A binder for this site had to satisfy two kinds of chemistry at once: a loop rich in carboxylates and exposed backbone groups, and nonpolar patches built from aromatic and aliphatic side chains. The target was a thioredoxin family protein from Inhella, possibly a single domain of it.

Target sequence: MNPETPLDLYCLCAAWCGTCRGYEQVLQAVAAQRPGVRIHWVDIEDQAERVGDVDVETFPTLLLAEAKVIRFFGPVLPHEASVLQLLDRAHDWLVTDPEATHLLTRLRAAD

Starting minibinder, 92 residues: SSFLAGMSEEEIMRLLMELFEEAEEDPSALDRIMRVIREAGLSARFIRKKFRKAVKEIEDEEHREVFEELVREVLERMNDERIIEMIRRLLQ

The two are predicted to dock like this:
Amino acid sequence: MNPETPLDLYCLCAAWCGTCRGYEQVLQAVAAQRPGVRIHWVDIEDQAERVGDVDVETFPTLLLAEAKVIRFFGPVLPHEASVLQLLDRAHDWLVTDPEATHLLTRLRAAD
Amino acid sequence: SSFLAGMSEEEIMRLLMELFEEAEEDPSALDRIMRVIREAGLSARFIRKKFRKAVKEIEDEEHREVFEELVREVLERMNDERIIEMIRRLLQ
Repeated sequence: MNPETPLDLYCLCAAWCGTCRGYEQVLQAVAAQRPGVRIHWVDIEDQAERVGDVDVETFPTLLLAEAKVIRFFGPVLPHEASVLQLLDRAHDWLVTDPEATHLLTRLRAAD
Repeated sequence: SSFLAGMSEEEIMRLLMELFEEAEEDPSALDRIMRVIREAGLSARFIRKKFRKAVKEIEDEEHREVFEELVREVLERMNDERIIEMIRRLLQ
């Protein structure tokens, strides 16, 4: 892991999603165990204009970015272990899906 | 279970809107909504997009809130089914 390059972990969730309740605390606990990870909580209904018409069927869905490189985009089981494994193996993946690229652009523009 | 065969997307949407209206007074209609969604193969993205638009067109605030809550209940049930499917695939 390169300690000088932060990882941005965007979590797409919705208020109606029972599995998303309490999941933000899980992600914060994960970030405490992994220096350089920044958590961004994105509610797809409250922030609909920011997210746009994203092709996501299952929540929570994570987008993991290292600078402009997208390392992961997809649904995950809402367990701490799943997220830790994802972060530990981040450099093994590269996502080139235009949907993920467009989403990251929108998320950062609103920041 | 296959009586939806041959229905257009517009006919399926009309059926769903009628069932949502029924669900305002009879919660058992939610089970029928889920059945239609499964049989027609409708995605969560489709439901979010179509019913977000429908919610905005309801002028009465109390009716809009009830309808919106029912749509959220459907979306939650759809998500639960997909999470269960993910778990099943990982266990195979």

All structures and binding outcomes here were predicted by computation, not measured.

Initially, the binder's helix 3 faced the target's acidic Asp53, Asp55 and Glu57, while helix 4 ran past the target's Trp16 and Phe59 to Leu77. Each mutant was built from, and compared with, the best design so far, called the reference.

## Mutant 1: R45E, L75Y

Under R45E and L75Y, predicted binding was severely impaired. Binder Arg45 had formed salt bridges with target Asp53 and Asp55, and binder Leu75 had rested on target Trp16. No reliable complex emerged. A glutamate facing aspartates plausibly caused repulsion, though the bulkier tyrosine may have contributed.

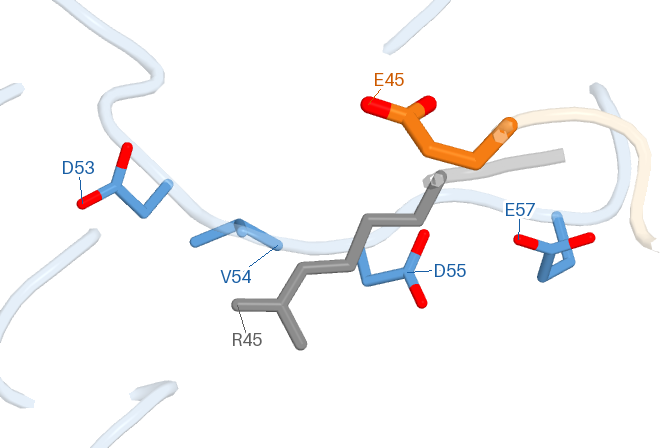
R45E near target Asp53, Asp55 and Glu57, with the old side chain gray, the new one orange and target residues blue. Here and below, any dashes link polar atoms that lie close in one sampled model; the text goes by what most predictions agree on, which may be fewer bonds.

## Mutant 2: A44V, R72K

With A44V and R72K, binding rose, per the model, and this became the reference. Binder Val44 kept alanine's packing and backbone hydrogen bond with target Glu57. Binder Lys72 stayed on target Trp16 but lost arginine's salt bridge to target Glu45, which paired instead with binder Arg48 and Arg52. That exchange may have helped.

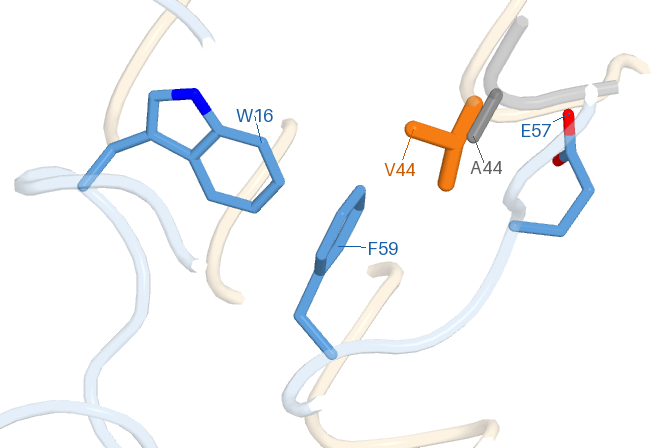
A44V beside target Trp16, Glu57 and Phe59.

## Mutant 3: R45H, N79T, R82Y

The R45H, N79T, R82Y mutant was expected to bind far less avidly than the reference. Binder Arg45 had paired with target Asp53, while binder Asn79 and Arg82 had hydrogen-bonded to target Thr19, Glu57, Thr58 and Phe59. Without a dependable model of the complex, the cause remained uncertain.

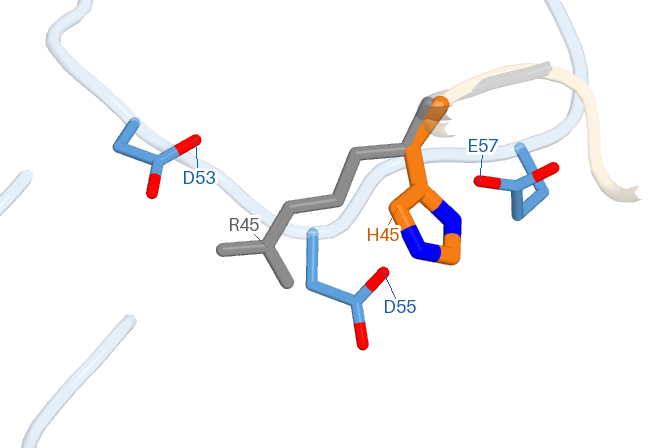
R45H laid onto the reference's pose, near target Asp53, Asp55 and Glu57.

## Mutant 4: R52H, N79M

In the model, R52H and N79M left the binder much worse at binding, with no trustworthy placement. Histidine, mostly neutral, was probably a poor substitute in the salt bridge to target Glu45. Methionine lacked the amide with which binder Asn79 could bond to target Thr19 and the Phe59 backbone.

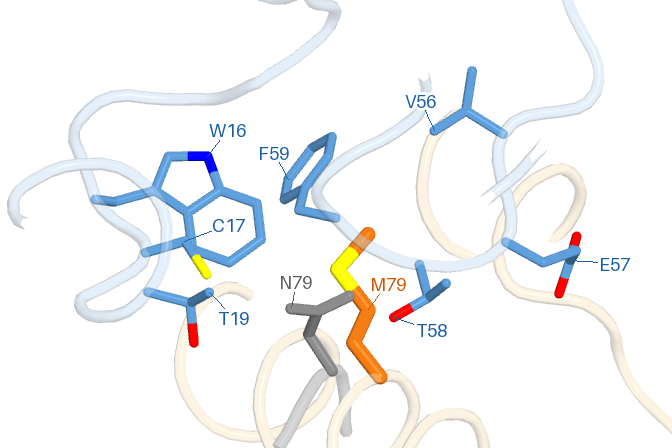
N79M among target Trp16, Thr19 and Phe59.

## Mutant 5: R45K, D80N, R82L

Engineered into the reference, R45K, D80N and R82L loosened predicted binding. Binder Lys45 retained the salt bridge to target Asp53, and position 80 still only grazed target Thr19. Binder Leu82 lay against target Glu57 and Thr58 without arginine's charge or hydrogen bonds, making it the likeliest liability.

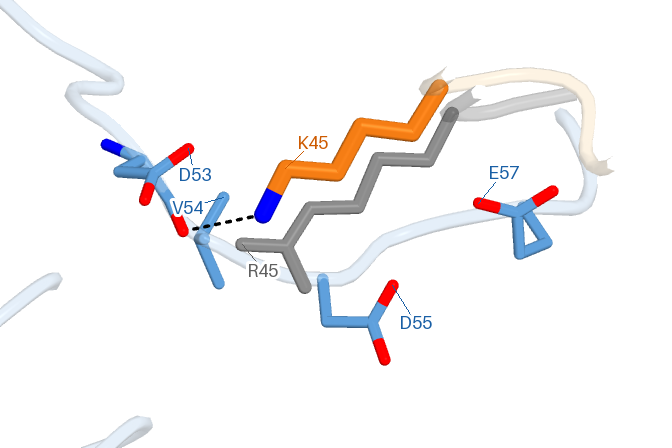
R45K near target Asp53, Asp55 and Glu57.

## Mutant 6: N79H, D80E, R82K

The computed verdict on N79H, D80E and R82K was much weaker binding. Binder His79 touched more of the target, including Trp16 and Cys17, but lost the hydrogen bond to Thr19. Binder Lys82 lost arginine's hydrogen bonds, and Glu80 made no lasting contact. Contacts elsewhere also disappeared, suggesting that the ring disturbed the fit.

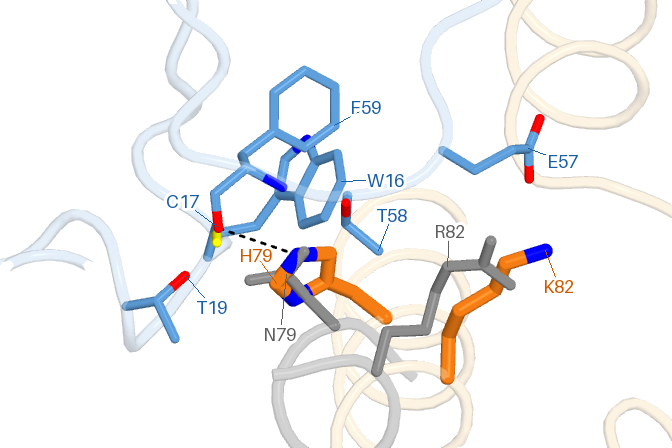
N79H and R82K near target Trp16, Thr19, Glu57, Thr58 and Phe59.

## Mutant 7: R52Q, K72A, R82K

Under R52Q, K72A and R82K, predicted binding was roughly preserved, and the reference stayed. Binder Gln52 gave up the salt bridge to target Glu45, Ala72 scarcely reached target Trp16, and Lys82 met target Glu57 and Thr58 without hydrogen bonding. Those lost interactions therefore seemed dispensable.

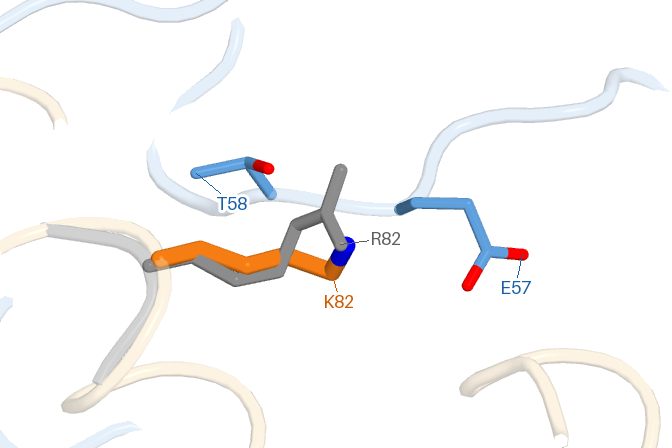
R82K beside target Glu57 and Thr58.

## Mutant 8: R48W, R52Y, D80T

With R48W, R52Y and D80T, modelled binding dropped sharply. Binder Trp48 leaned on target Glu45, while Tyr52 and Thr80 made no persistent contact. Both arginine salt bridges to target Glu45 were gone, so the aromatic rings probably left that carboxylate poorly compensated.

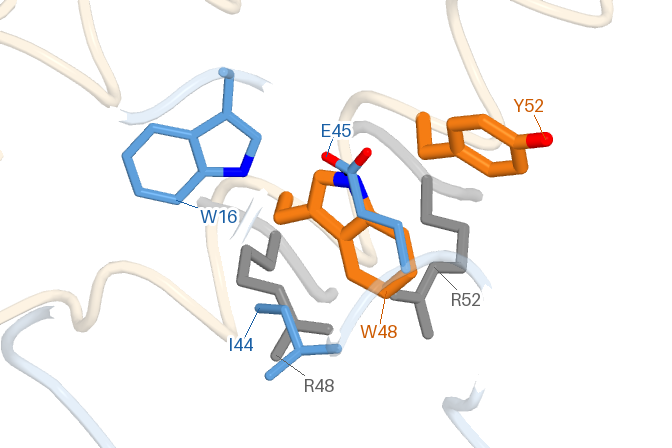
R48W and R52Y with target Trp16, Ile44 and Glu45.

## Mutant 9: K49R, N79S, I87N

The K49R, N79S, I87N mutant was predicted to bind far less avidly, and no convincing complex formed. Binder Lys49 had only brushed target Asp53. Shortening binder Asn79, or placing a polar amide where Ile87 had met target Leu77, seemed more likely to matter.

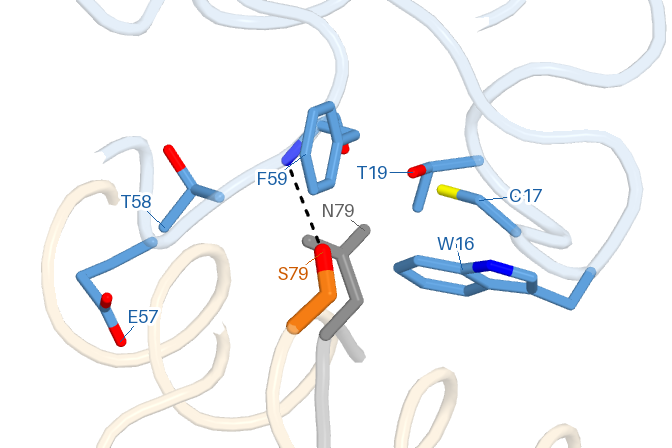
N79S near target Trp16, Thr19 and Phe59.

## Mutant 10: S43K, L75D

S43K and L75D appeared, in the model, to leave the binder far worse at binding. Lys43, in a binder loop, gained a salt bridge to target Asp55, but binder Val44 and Arg45 lost their backbone hydrogen bonds with target Glu57. Binder Asp75 replaced a hydrocarbon against target Trp16 with negative charge close to target Glu45, probably an unfavorable exchange.

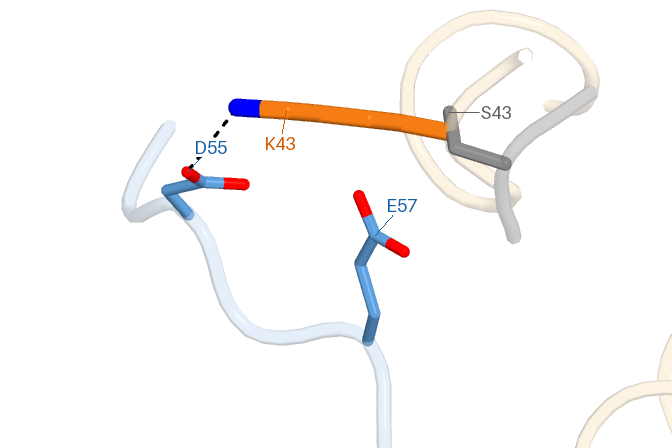
S43K beside target Asp55 and Glu57.

## Mutant 11: E76R, N79S

Introducing E76R and N79S greatly loosened predicted binding. Binder Glu76 had bonded to the target's Gly18 backbone and paired with target Arg21; arginine kept only the packing on target Trp16. Binder Ser79, apparently too short, lost asparagine's hydrogen bonds.

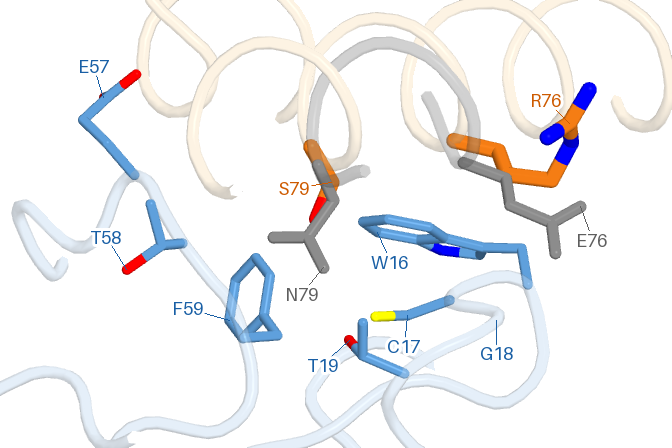
N79S and E76R near target Trp16, Gly18, Thr19 and Phe59.

## Mutant 12: K72R, R82A, M86V

For K72R, R82A and M86V, the computed verdict was much worse binding. Binder Arg72 stayed on target Trp16, but Ala82 hardly reached target Glu57 and Thr58. Binder Val86 touched target Thr58 and Pro75 while losing methionine's contact with Val76 and Leu77. The shorter side chains likely left this surface underfilled.

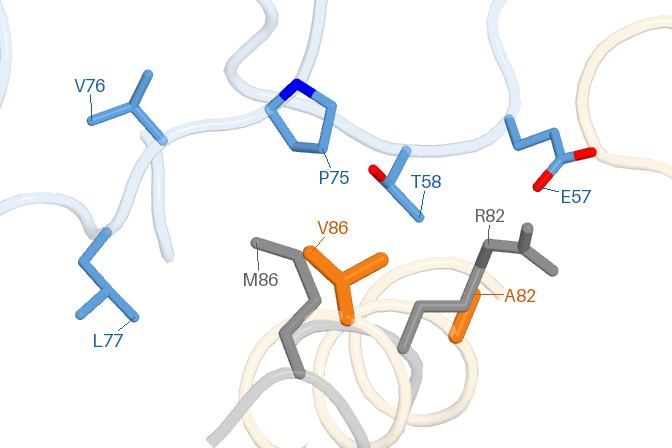
M86V and R82A near target Glu57, Thr58, Pro75, Val76 and Leu77.

## Mutant 13: V44N, E76W, R82T

Under V44N, E76W and R82T, predicted binding was strongly impaired. Binder Asn44 preserved valine's contacts with target Glu57. However, binder Trp76 lost the bonds to target Gly18 and Arg21, and Thr82 retained only packing on target Thr58. These helix 4 losses offered the likelier explanation.

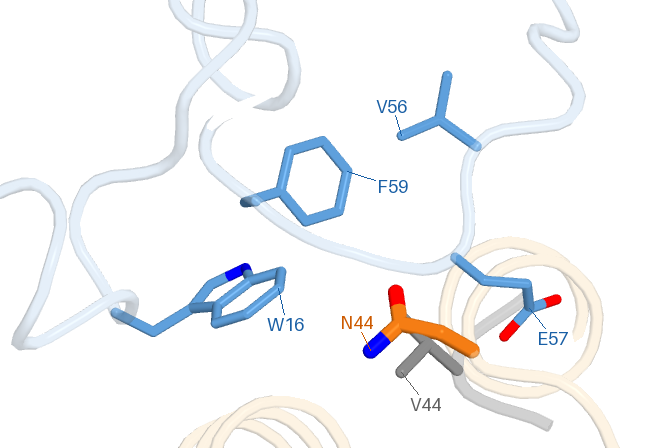
V44N beside target Trp16, Glu57 and Phe59.

## Mutant 14: R48K, E76M, I83L

With R48K, E76M and I83L, binding fell steeply, per the model, and no credible pose remained. Binder Arg48 had contacted target Ile44 and Glu45, and binder Ile83 target Thr58. Removing binder Glu76's carboxylate was the most drastic change chemically, but its effect was not isolated.

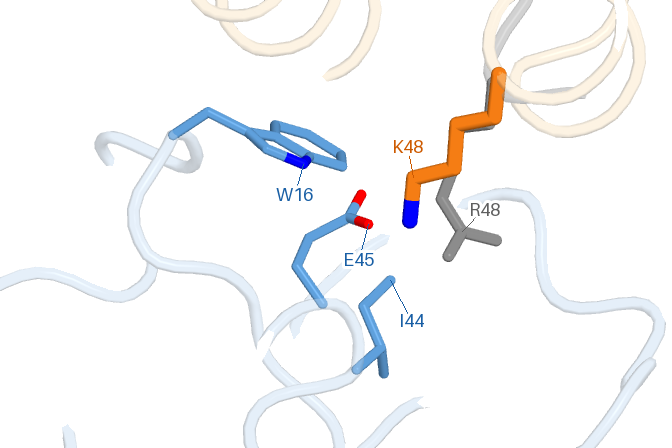
R48K laid onto the reference's pose, near target Trp16, Ile44 and Glu45.

## Mutant 15: R45K, E57K, I87E

The R45K, E57K, I87E mutant was expected to bind more avidly and became the reference. Binder Lys45 kept the salt bridge to target Asp53 and added a hydrogen bond to its backbone. Binder Glu87 touched target Leu77, as isoleucine had. Binder Lys57 made no lasting contact, though its charge may have suited the acidic site. R45K had also appeared in mutant 5, so it alone did not guarantee a gain.

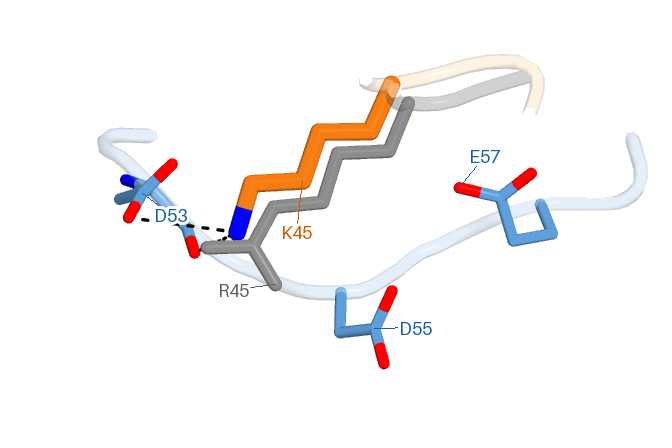
R45K near target Asp53, Asp55 and Glu57.

## Mutant 16: V44I, V74A, M86L

In the model, V44I, V74A and M86L left the binder better at binding, and all were carried forward. Binder Ile44 extended valine's packing on target Trp16 and Glu57 to Phe59, plausibly filling space better. Binder Leu86 covered target Pro75, Val76 and Leu77 as methionine had, and Ala74 stayed off the interface. Binder Glu76 regained its salt bridge to target Arg21, lost in mutant 15.

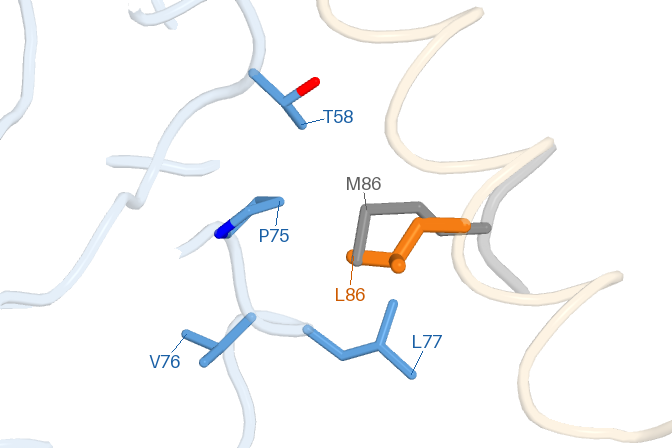
M86L against target Pro75, Val76 and Leu77.

## Mutant 17: R52K, D80E, I83L

Engineered into the reference, R52K, D80E and I83L left predicted binding about the same and were not kept. Binder Leu83 matched isoleucine's contacts with target Thr19 and Thr58, while Lys52 and Glu80 made no lasting contact. The salt bridges from binder 52 and 76 and the hydrogen bond from binder Asn79 to target Thr19 vanished without evident cost.

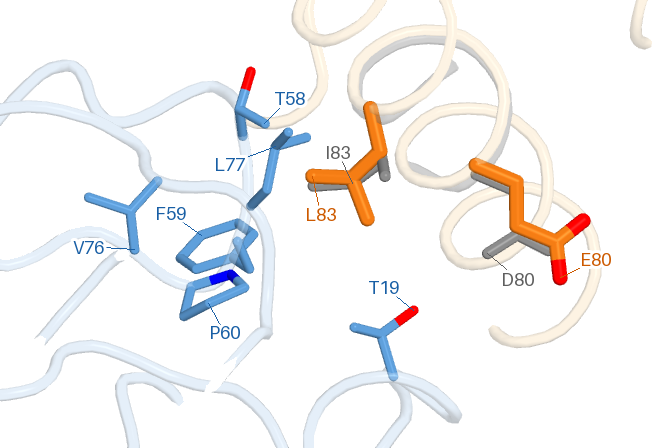
I83L and D80E near target Thr19, Thr58 and Phe59.

## What the predictions favored

Mutant 16 was the best design overall, with a confidently modelled interface and predicted binding far better than the start. It carried A44I, R45K, E57K, R72K, V74A, M86L and I87E.

Final sequence: SSFLAGMSEEEIMRLLMELFEEAEEDPSALDRIMRVIREAGLSIKFIRKKFRKAVKKIEDEEHREVFEELVKEALERMNDERIIELERRLLQ

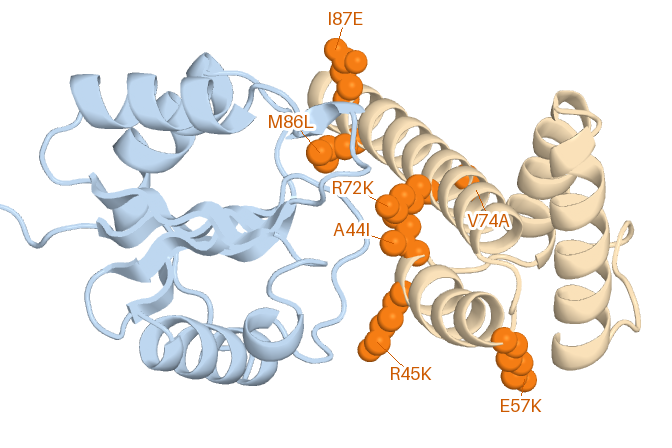
The final complex, with the target pale blue, the binder pale orange and side chains differing from the start as orange spheres.

Because changes came in groups, each position's role remained an inference. On binder helix 3, the predictions favored lysine or arginine at 45 facing target Asp53, arginine at 48 facing target Glu45, and isoleucine at 44 against target Trp16 and Phe59, with backbone hydrogen bonds to target Glu57 intact.

On binder helix 4, they favored leucine at 75 on target Trp16, glutamate at 76 by target Gly18 and Arg21, and asparagine at 79 bonding to the target's Phe59 backbone. Every mutant altering one of these three fared far worse in the model. Binder 82 suited a long, positive side chain beside target Glu57, and 86 leucine or methionine over target Pro75 to Leu77. Binder 52, 72, 80 and 83 tolerated some substitution.

The predictions argued against acids at binder 45 or 75, aromatic rings at 48 or 79, and short side chains at 79, 82 or 86.